# Substitutions in a minibinder against holo-[acyl-carrier-protein] synthase

The starting design was a 78-residue helical minibinder that laid its first and third helices across the β-strands of holo-[acyl-carrier-protein] synthase from an unclassified Oleiphilus. All structures and outcomes here were computed, and none was tested by experiment.

Target sequence: MTVKGIGNDLVEIQRIARSLERYGERFAKRILSPNEFDSFLESNRPDNFLAKRFAVKEAVSKALGTGVSQGITWHDIELAHSVSGQPVAVLHQKAKLKMEEMGAETIHISLSDESGLVSAFAVLS

Starting binder: MSESERKAIREMKKLAEAVIRGVRSGDIKKAKRFAKPLIKFLESAISNHSGPIARLFEAAKEFMEFLAKLLDEQEEEQ

Predicted starting complex, target first:
Amino acid sequence: MTVKGIGNDLVEIQRIARSLERYGERFAKRILSPNEFDSFLESNRPDNFLAKRFAVKEAVSKALGTGVSQGITWHDIELAHSVSGQPVAVLHQKAKLKMEEMGAETIHISLSDESGLVSAFAVLS
Amino acid sequence: MSESERKAIREMKKLAEAVIRGVRSGDIKKAKRFAKPLIKFLESAISNHSGPIARLFEAAKEFMEFLAKLLDEQEEEQ
């Protein structure tokens, strides 16, 4: 098993909240896939919901070595949850292709939100 | 967050960036050398802080220990 990439991101929920206040749903739509956006609209904690997805997308894009660039979009990286409720990353399109090009078979993520801060880590192996 | 907590978060971020650079270099030994100080820092941060922020540090430490294990296995295969 070989580590192919790692990334992390730390996001202040309040900064996400200020962006939502300033730009409205357009900001959320830029970051969230259509499926994620539908869930965002139903969330009782929209700032937290968006901050978590933002942090995971950033951490995963860094693990890919690209950031959200080189044809990889915010929508190509989704945060989902397993049956047990564990956070999992799902990659689509060019993000999935990049993972395959790197020879990575698995993506592992850690996501925690505490004290108004979201911390995300990602490993491709 | 208290000033102590903010300082700890900044240090974790700094040390994590070093680990990331180590992994990107492809040098397994370098990546491991950067991961160890981060794990040690997180042990101290967990011990020196209580409440919600300590859980963030615990999650980070567990993930870094997982990474270190993967790097050990990778080194042994080379």
């Amino acid at each position: 098993m070989t580590v192919k990439g790692i990334g992390n991101d730390l996001v202040e929920i309040q900064r996400i909240a200020r962006s939502l206040e300033r730009y409205g749903e357009r900001f959320a739509k830029r970051i969230l896939s259509p499926n994620e956006f539908d869930s965002f609209l139903e969330s009782n904690r929209p700032d937290n919901f968006l901050a978590k997805r933002f942090a995971v997308k950033e951490a995963v894009s860094k693990a890919l070595g690209t950031g959200v660039s080189q044809g990889i979009t915010w929508h190509d990286i989704e945060l989902a949850h397993s049956v047990s409720g564990q956070p999992v990353a799902v990659l689509h399109q060019k993000a999935k292709l990049k993972m395959e090009e790197m020879g990575a078979e698995t993506i592992h993520i850690s996501l925690s939100d505490e004290s108004g801060l979201v911390s995300a880590f990602a490993v491709l192996s | 967050m208290s000033e102590s907590e903010r300082k700890a978060i900044r240090e974790m971020k700094k040390l994590a960036e070093a680990v990331i650079r180590g992994v990107r270099s492809g040098d397994i030994k370098k990546a491991k050398r950067f991961a160890k100080p981060l794990i040690k820092f997180l042990e101290s941060a967990i011990s020196n802080h209580s409440g919600p922020i300590a859980r963030l540090f615990e999650a980070a430490k567990e993930f870094m220990e997982f990474l270190a294990k993967l790097l050990d296995e990778q080194e042994e295969e080379q």

Helix 1 placed I9 against target L117, M12 and K13 against target L10, and I20 and V23 around target I6. On helix 3, P52, R55 and L56 gathered around target E114, while F63 lay on the sheet by target F121. Farther along that helix, L67, L70 and L71 surrounded target V3.

## Step 1: F63W

Substituting tryptophan for F63 in helix 3 was predicted to destabilize the complex severely. The phenylalanine had covered target H108 to S110 and F121 to V123, but the variant could not be placed reliably on the target. The larger indole probably did not fit between helix and sheet.

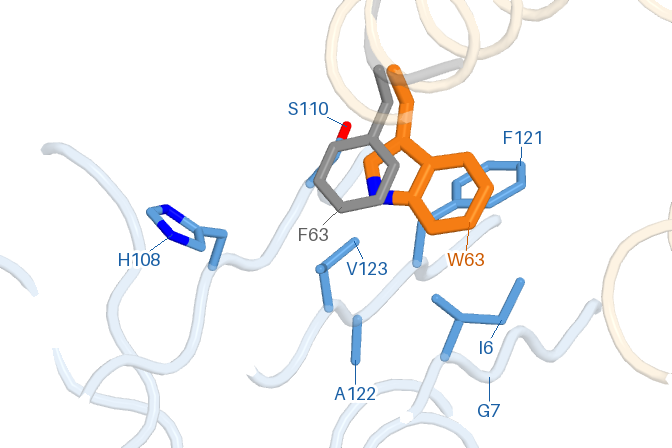
F63W, with the old side chain in gray, the new one in orange, and target residues including H108, F121 and V123 in blue. Only one of the repeated predictions is pictured each time, with dashes for its possible hydrogen bonds; some don't hold up in repeat predictions, and the text doesn't count them.

## Step 2: P52L

With P52L, predicted affinity fell steeply. The proline had rested against target E114, and the leucine variant had no dependable binding mode. Proline often suits the first turn of a helix, so its rigidity may have helped set the start of helix 3.

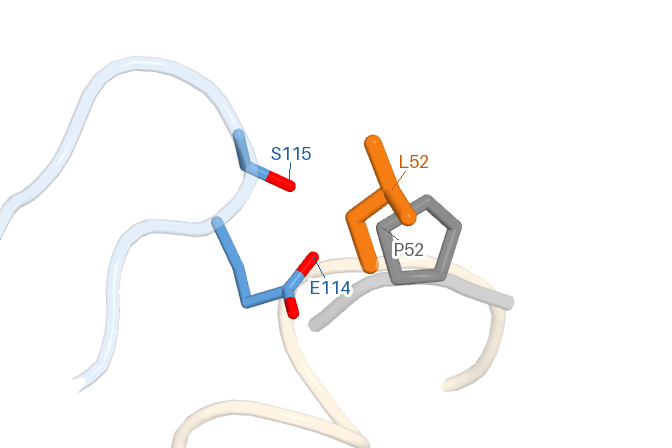
P52L beside target E114 and S115.

## Step 3: M1P

M1P, at the binder's N-terminus, gave a far better predicted binder and became the current lead. Methionine had only grazed target S115, whereas proline settled against target L117. Binder I9, F63 and F66 also reached target L10, I6 and V123, respectively, although binder L56 left target L117 and F63 left target I109. A compact, rigid ring may have suited this hydrophobic edge better than a flexible chain.

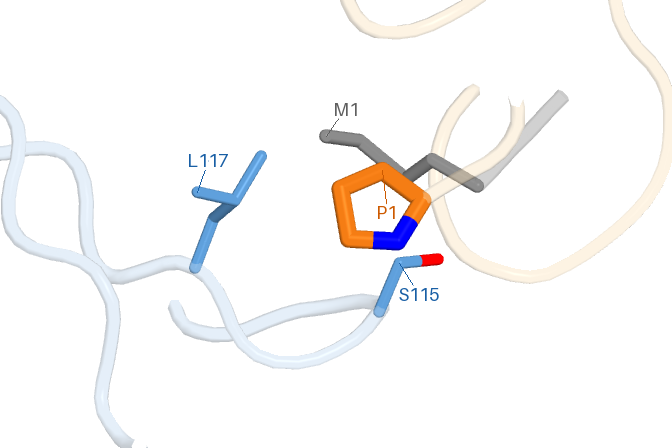
M1P with target S115 and L117.

## Step 4: I20L and F63Y

Together, I20L and F63Y made the design much less likely to bind, by the model. Binder I20 had lain over target I6 and G7, and binder F63 over the adjoining sheet; afterwards no trustworthy pose emerged. Altered branching or the burial of a tyrosine hydroxyl could have been responsible, but the two were not separated.

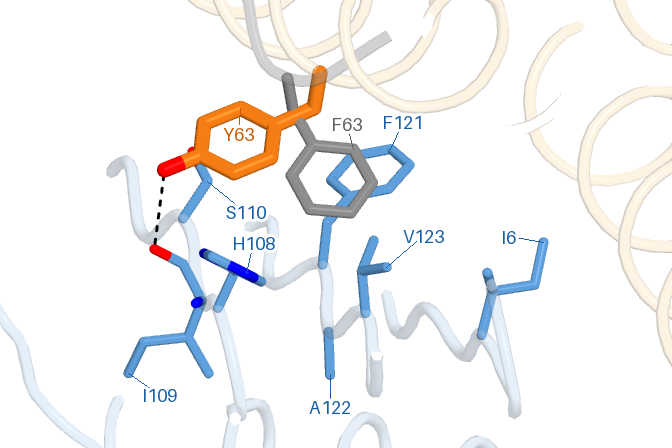
F63Y among target residues including I6, H108, S110 and F121.

## Step 5: A16R

Predicted affinity dropped sharply with A16R in helix 1. Alanine had just brushed target N8 and F121; arginine pressed against both and hydrogen-bonded to N8. However, binder P1, M12 and I20 lost their respective contacts with target L117, L10 and G7, suggesting that the long side chain displaced the helix.

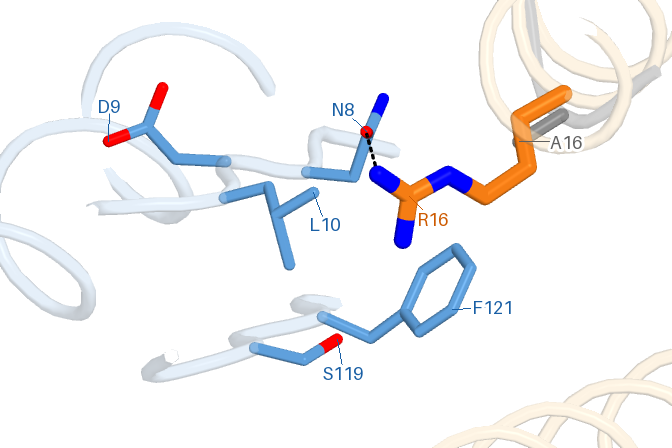
A16R near target N8, L10 and F121.

## Step 6: I9L and F41H

The pair I9L and F41H was predicted to stabilize the complex, and both joined M1P in the current lead. Leucine kept isoleucine's partners, target L10 and L117, while position 41 in helix 2 made no lasting target contact before or after. Binder M12 and K13 actually came away from target L10. The contacts did not explain the gain, and neither substitution could be credited alone.

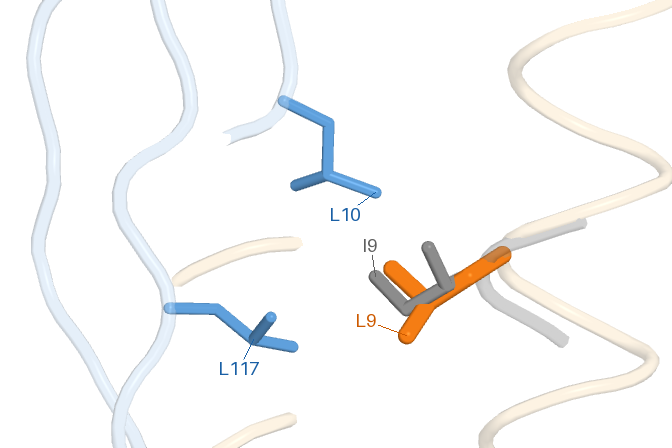
I9L with target L10 and L117.

## Step 7: L70A

L70A, late in helix 3, produced a poorer predicted binder than the current lead. Leucine had touched target V3 and V123, whereas alanine met only target M1. Binder E77 lost its hydrogen bond to the target M1 backbone, though binder I53 gained a backbone hydrogen bond to target S115. Uncovering the valines was a plausible cost.

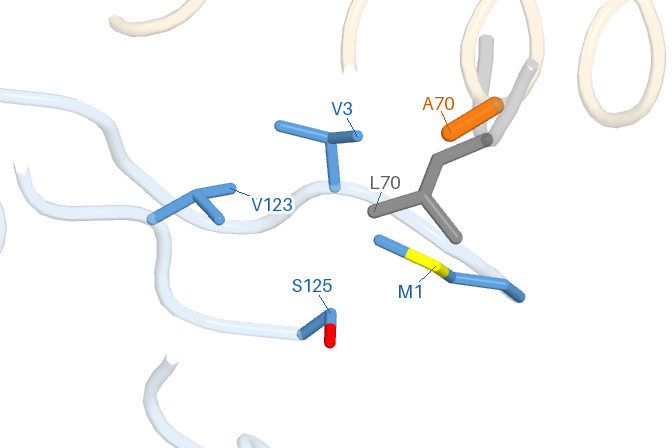
L70A with target M1, V3, V123 and S125.

## Step 8: K69R

K69R left predicted affinity essentially unchanged and was not kept. Neither side chain at this helix 3 position steadily engaged the target, and the positive charge was conserved. Nearby contacts merely traded places: binder F63 exchanged target I6 for I109, binder M64 gained target F121, and binder F66 lost target V123.

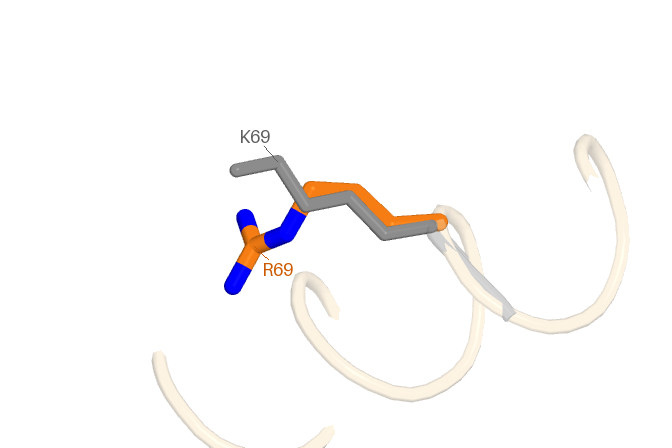
K69R, with no target residue close enough to draw.

## Step 9: L71I

Changing L71 to isoleucine lowered predicted affinity. Leucine had sat firmly against target V3, which its isomer hardly reached. Branching closer to the backbone apparently put the same hydrophobic bulk in a less useful place.

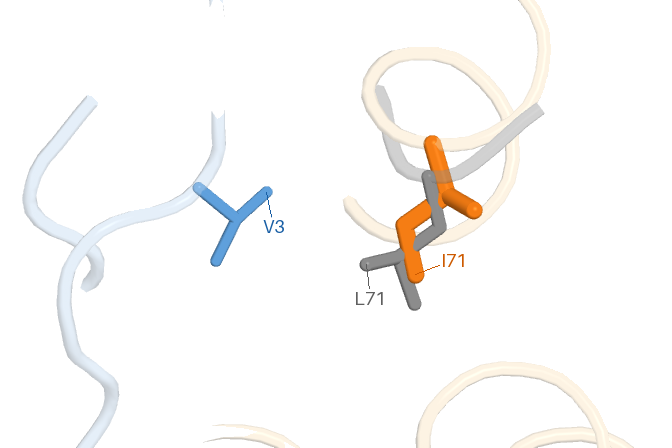
L71I next to target V3.

## Step 10: R24Q and A59I

Combining R24Q with A59I was predicted to destabilize the complex. In helix 1, arginine had hydrogen-bonded to the backbone of target K62, a residue the shorter glutamine only skimmed. In helix 3, isoleucine made fuller contact with target S112 than alanine had, and neighboring contacts shifted. The lost hydrogen bond was a reasonable suspect, though neither substitution was tried alone.

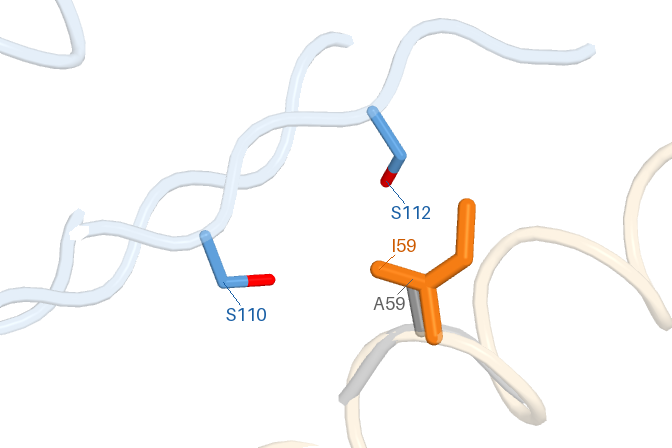
A59I facing target S110 and S112.

## Step 11: L71G

L71G yielded a much poorer predicted binder. It removed a side chain that had covered target V3, and no convincing arrangement of the complex remained. As with isoleucine, the loss of leucine's reach probably mattered, and glycine may also have loosened helix 3.

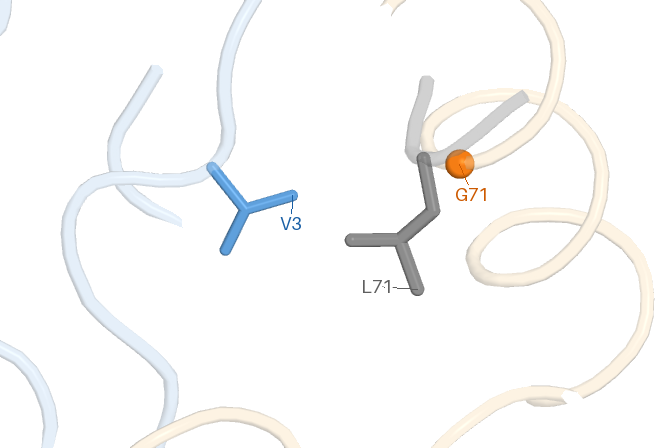
L71G alongside target V3.

## Step 12: K13Q

Predicted affinity rose with K13Q, which was carried into the current lead. Lysine had by then no persistent target contact, whereas glutamine hydrogen-bonded to target N8 and leaned on target L10. Binder R6 gained a salt bridge with target E12, and binder M12 and L56 recovered target L10 and L117, respectively. A neutral amide seemed well matched to this partly polar, partly hydrophobic spot under helix 1.

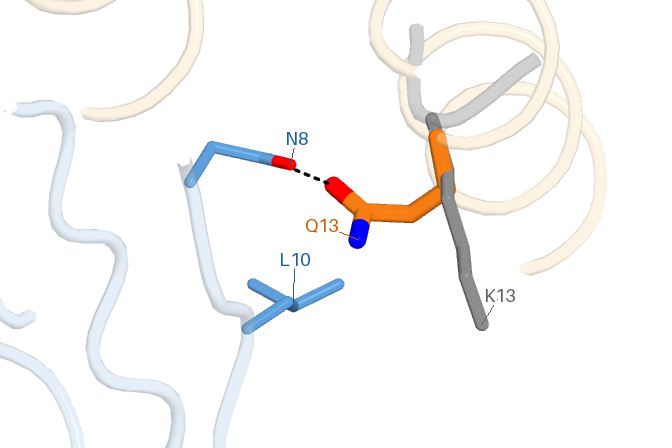
K13Q with target N8 and L10.

## Step 13: L70F

By the model, L70F made binding far less likely. The ring kept leucine's contact with target V3 and added target M1, but binder E77 lost its hydrogen bond to that methionine's backbone. Binder M12 and F63 also parted from target L10 and I6. Taken with L70A, this suggested a site suited to a medium-sized side chain.

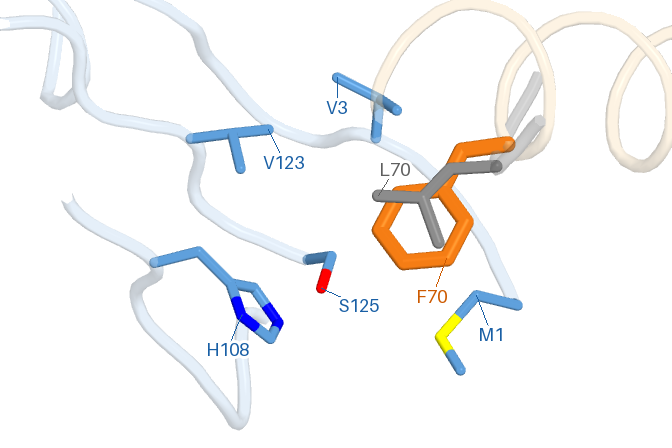
L70F among target M1, V3, H108, V123 and S125.

## Step 14: F66M

F66M was about as good a predicted binder as the current lead, which stayed in place. Methionine reached target H108 and V123 just as phenylalanine had, although binder M12 slipped off target L10. A flexible hydrophobic chain could apparently stand in for the ring at this point in helix 3.

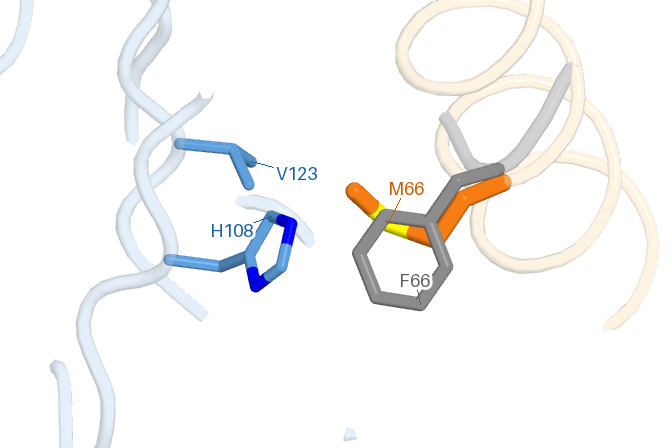
F66M against target H108 and V123.

## Step 15: A59K

With A59K, predicted affinity held roughly level, and alanine was retained. Where alanine had lightly touched target S110 and S112, lysine lay along S112 and hydrogen-bonded to the target L111 backbone. Other contacts were both gained and lost. The cost of desolvating and ordering a lysine may have offset the new bond.

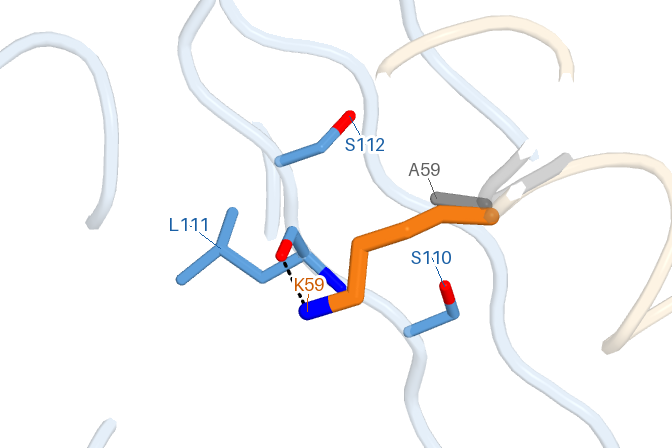
A59K with target S110, L111 and S112.

## Step 16: A16G and R55V

A16G together with R55V was predicted to destabilize the complex greatly. Glycine gave up alanine's faint contact with target N8 and F121, while valine still touched target E114 but could not form arginine's salt bridge. Binder L56 gained target S112 and D113, yet helix 1 lost contacts, including the bond from Q13 to target N8. A more flexible helix, the missing charge, or both could have accounted for the result.

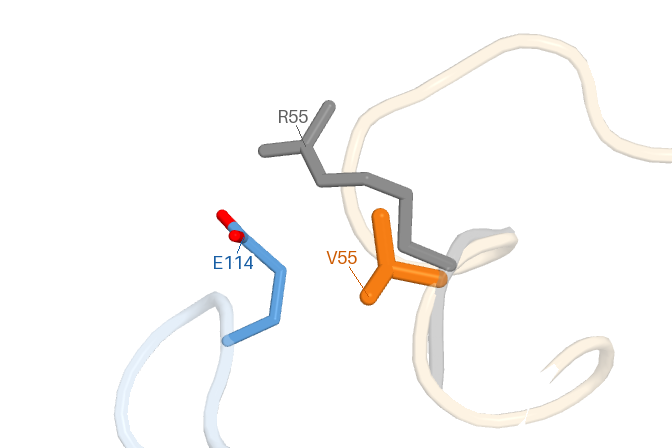
R55V beside target E114.

## Step 17: K69R

K69R, now made on the lead containing Q13, again had little effect on predicted affinity and was not adopted. Position 69 stayed clear of the target with either side chain. Binder F63 and M64 shifted as in step 8, and binder M12 lost target L10.

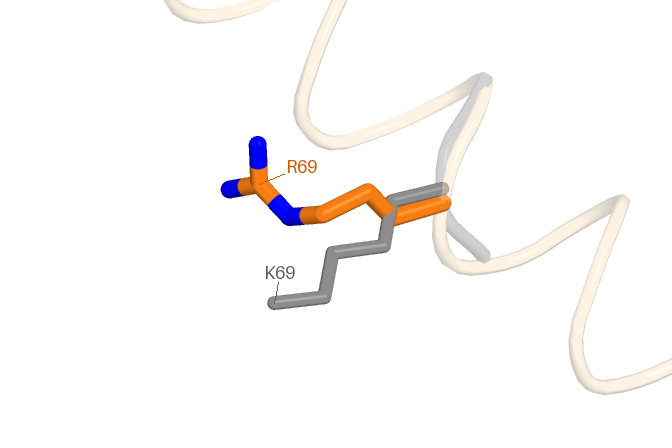
K69R, with no target residue within drawing distance.

## What the predictions favor

The best design carried M1P, I9L, K13Q and F41H. It was a far better predicted binder than the start, with a confidently modelled interface.

Final binder: PSESERKALREMQKLAEAVIRGVRSGDIKKAKRFAKPLIKHLESAISNHSGPIARLFEAAKEFMEFLAKLLDEQEEEQ

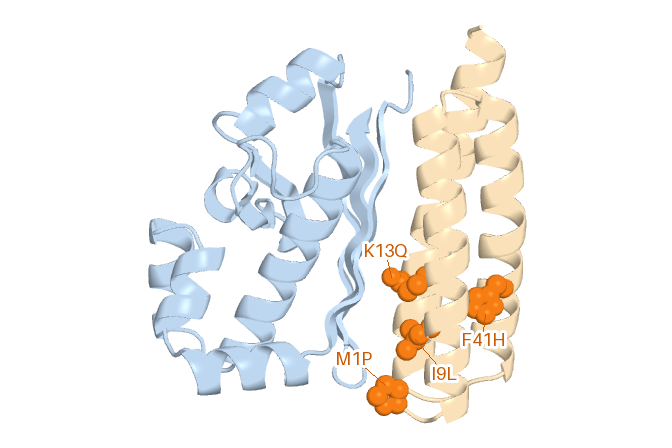
The final complex, with the target in pale blue, the binder in pale orange, and the side chains changed by M1P, I9L, K13Q and F41H as orange spheres.

The predictions favored hydrophobic coverage of the target's strands. Binder F63 lay at the center, I20 and V23 covered target I6, and leucines 67, 70 and 71 enclosed target V3. At the other end, binder P1, L9, M12 and L56 covered the patch formed by target L10 and L117. Among polar contacts, a glutamine at binder position 13 facing target N8 had direct support. Binder R24 and R55, bonded to the target K62 backbone and to target E114, looked worth keeping, though each was changed only in a pair.

The model tolerated methionine at binder position 66, lysine at 59 and arginine at 69. It disfavored tryptophan at 63, arginine in place of the small A16, leucine in place of P52, and every tested change of size or shape at L70 and L71. An added hydrogen bond or a larger side chain was not enough to raise predicted affinity when contacts elsewhere gave way.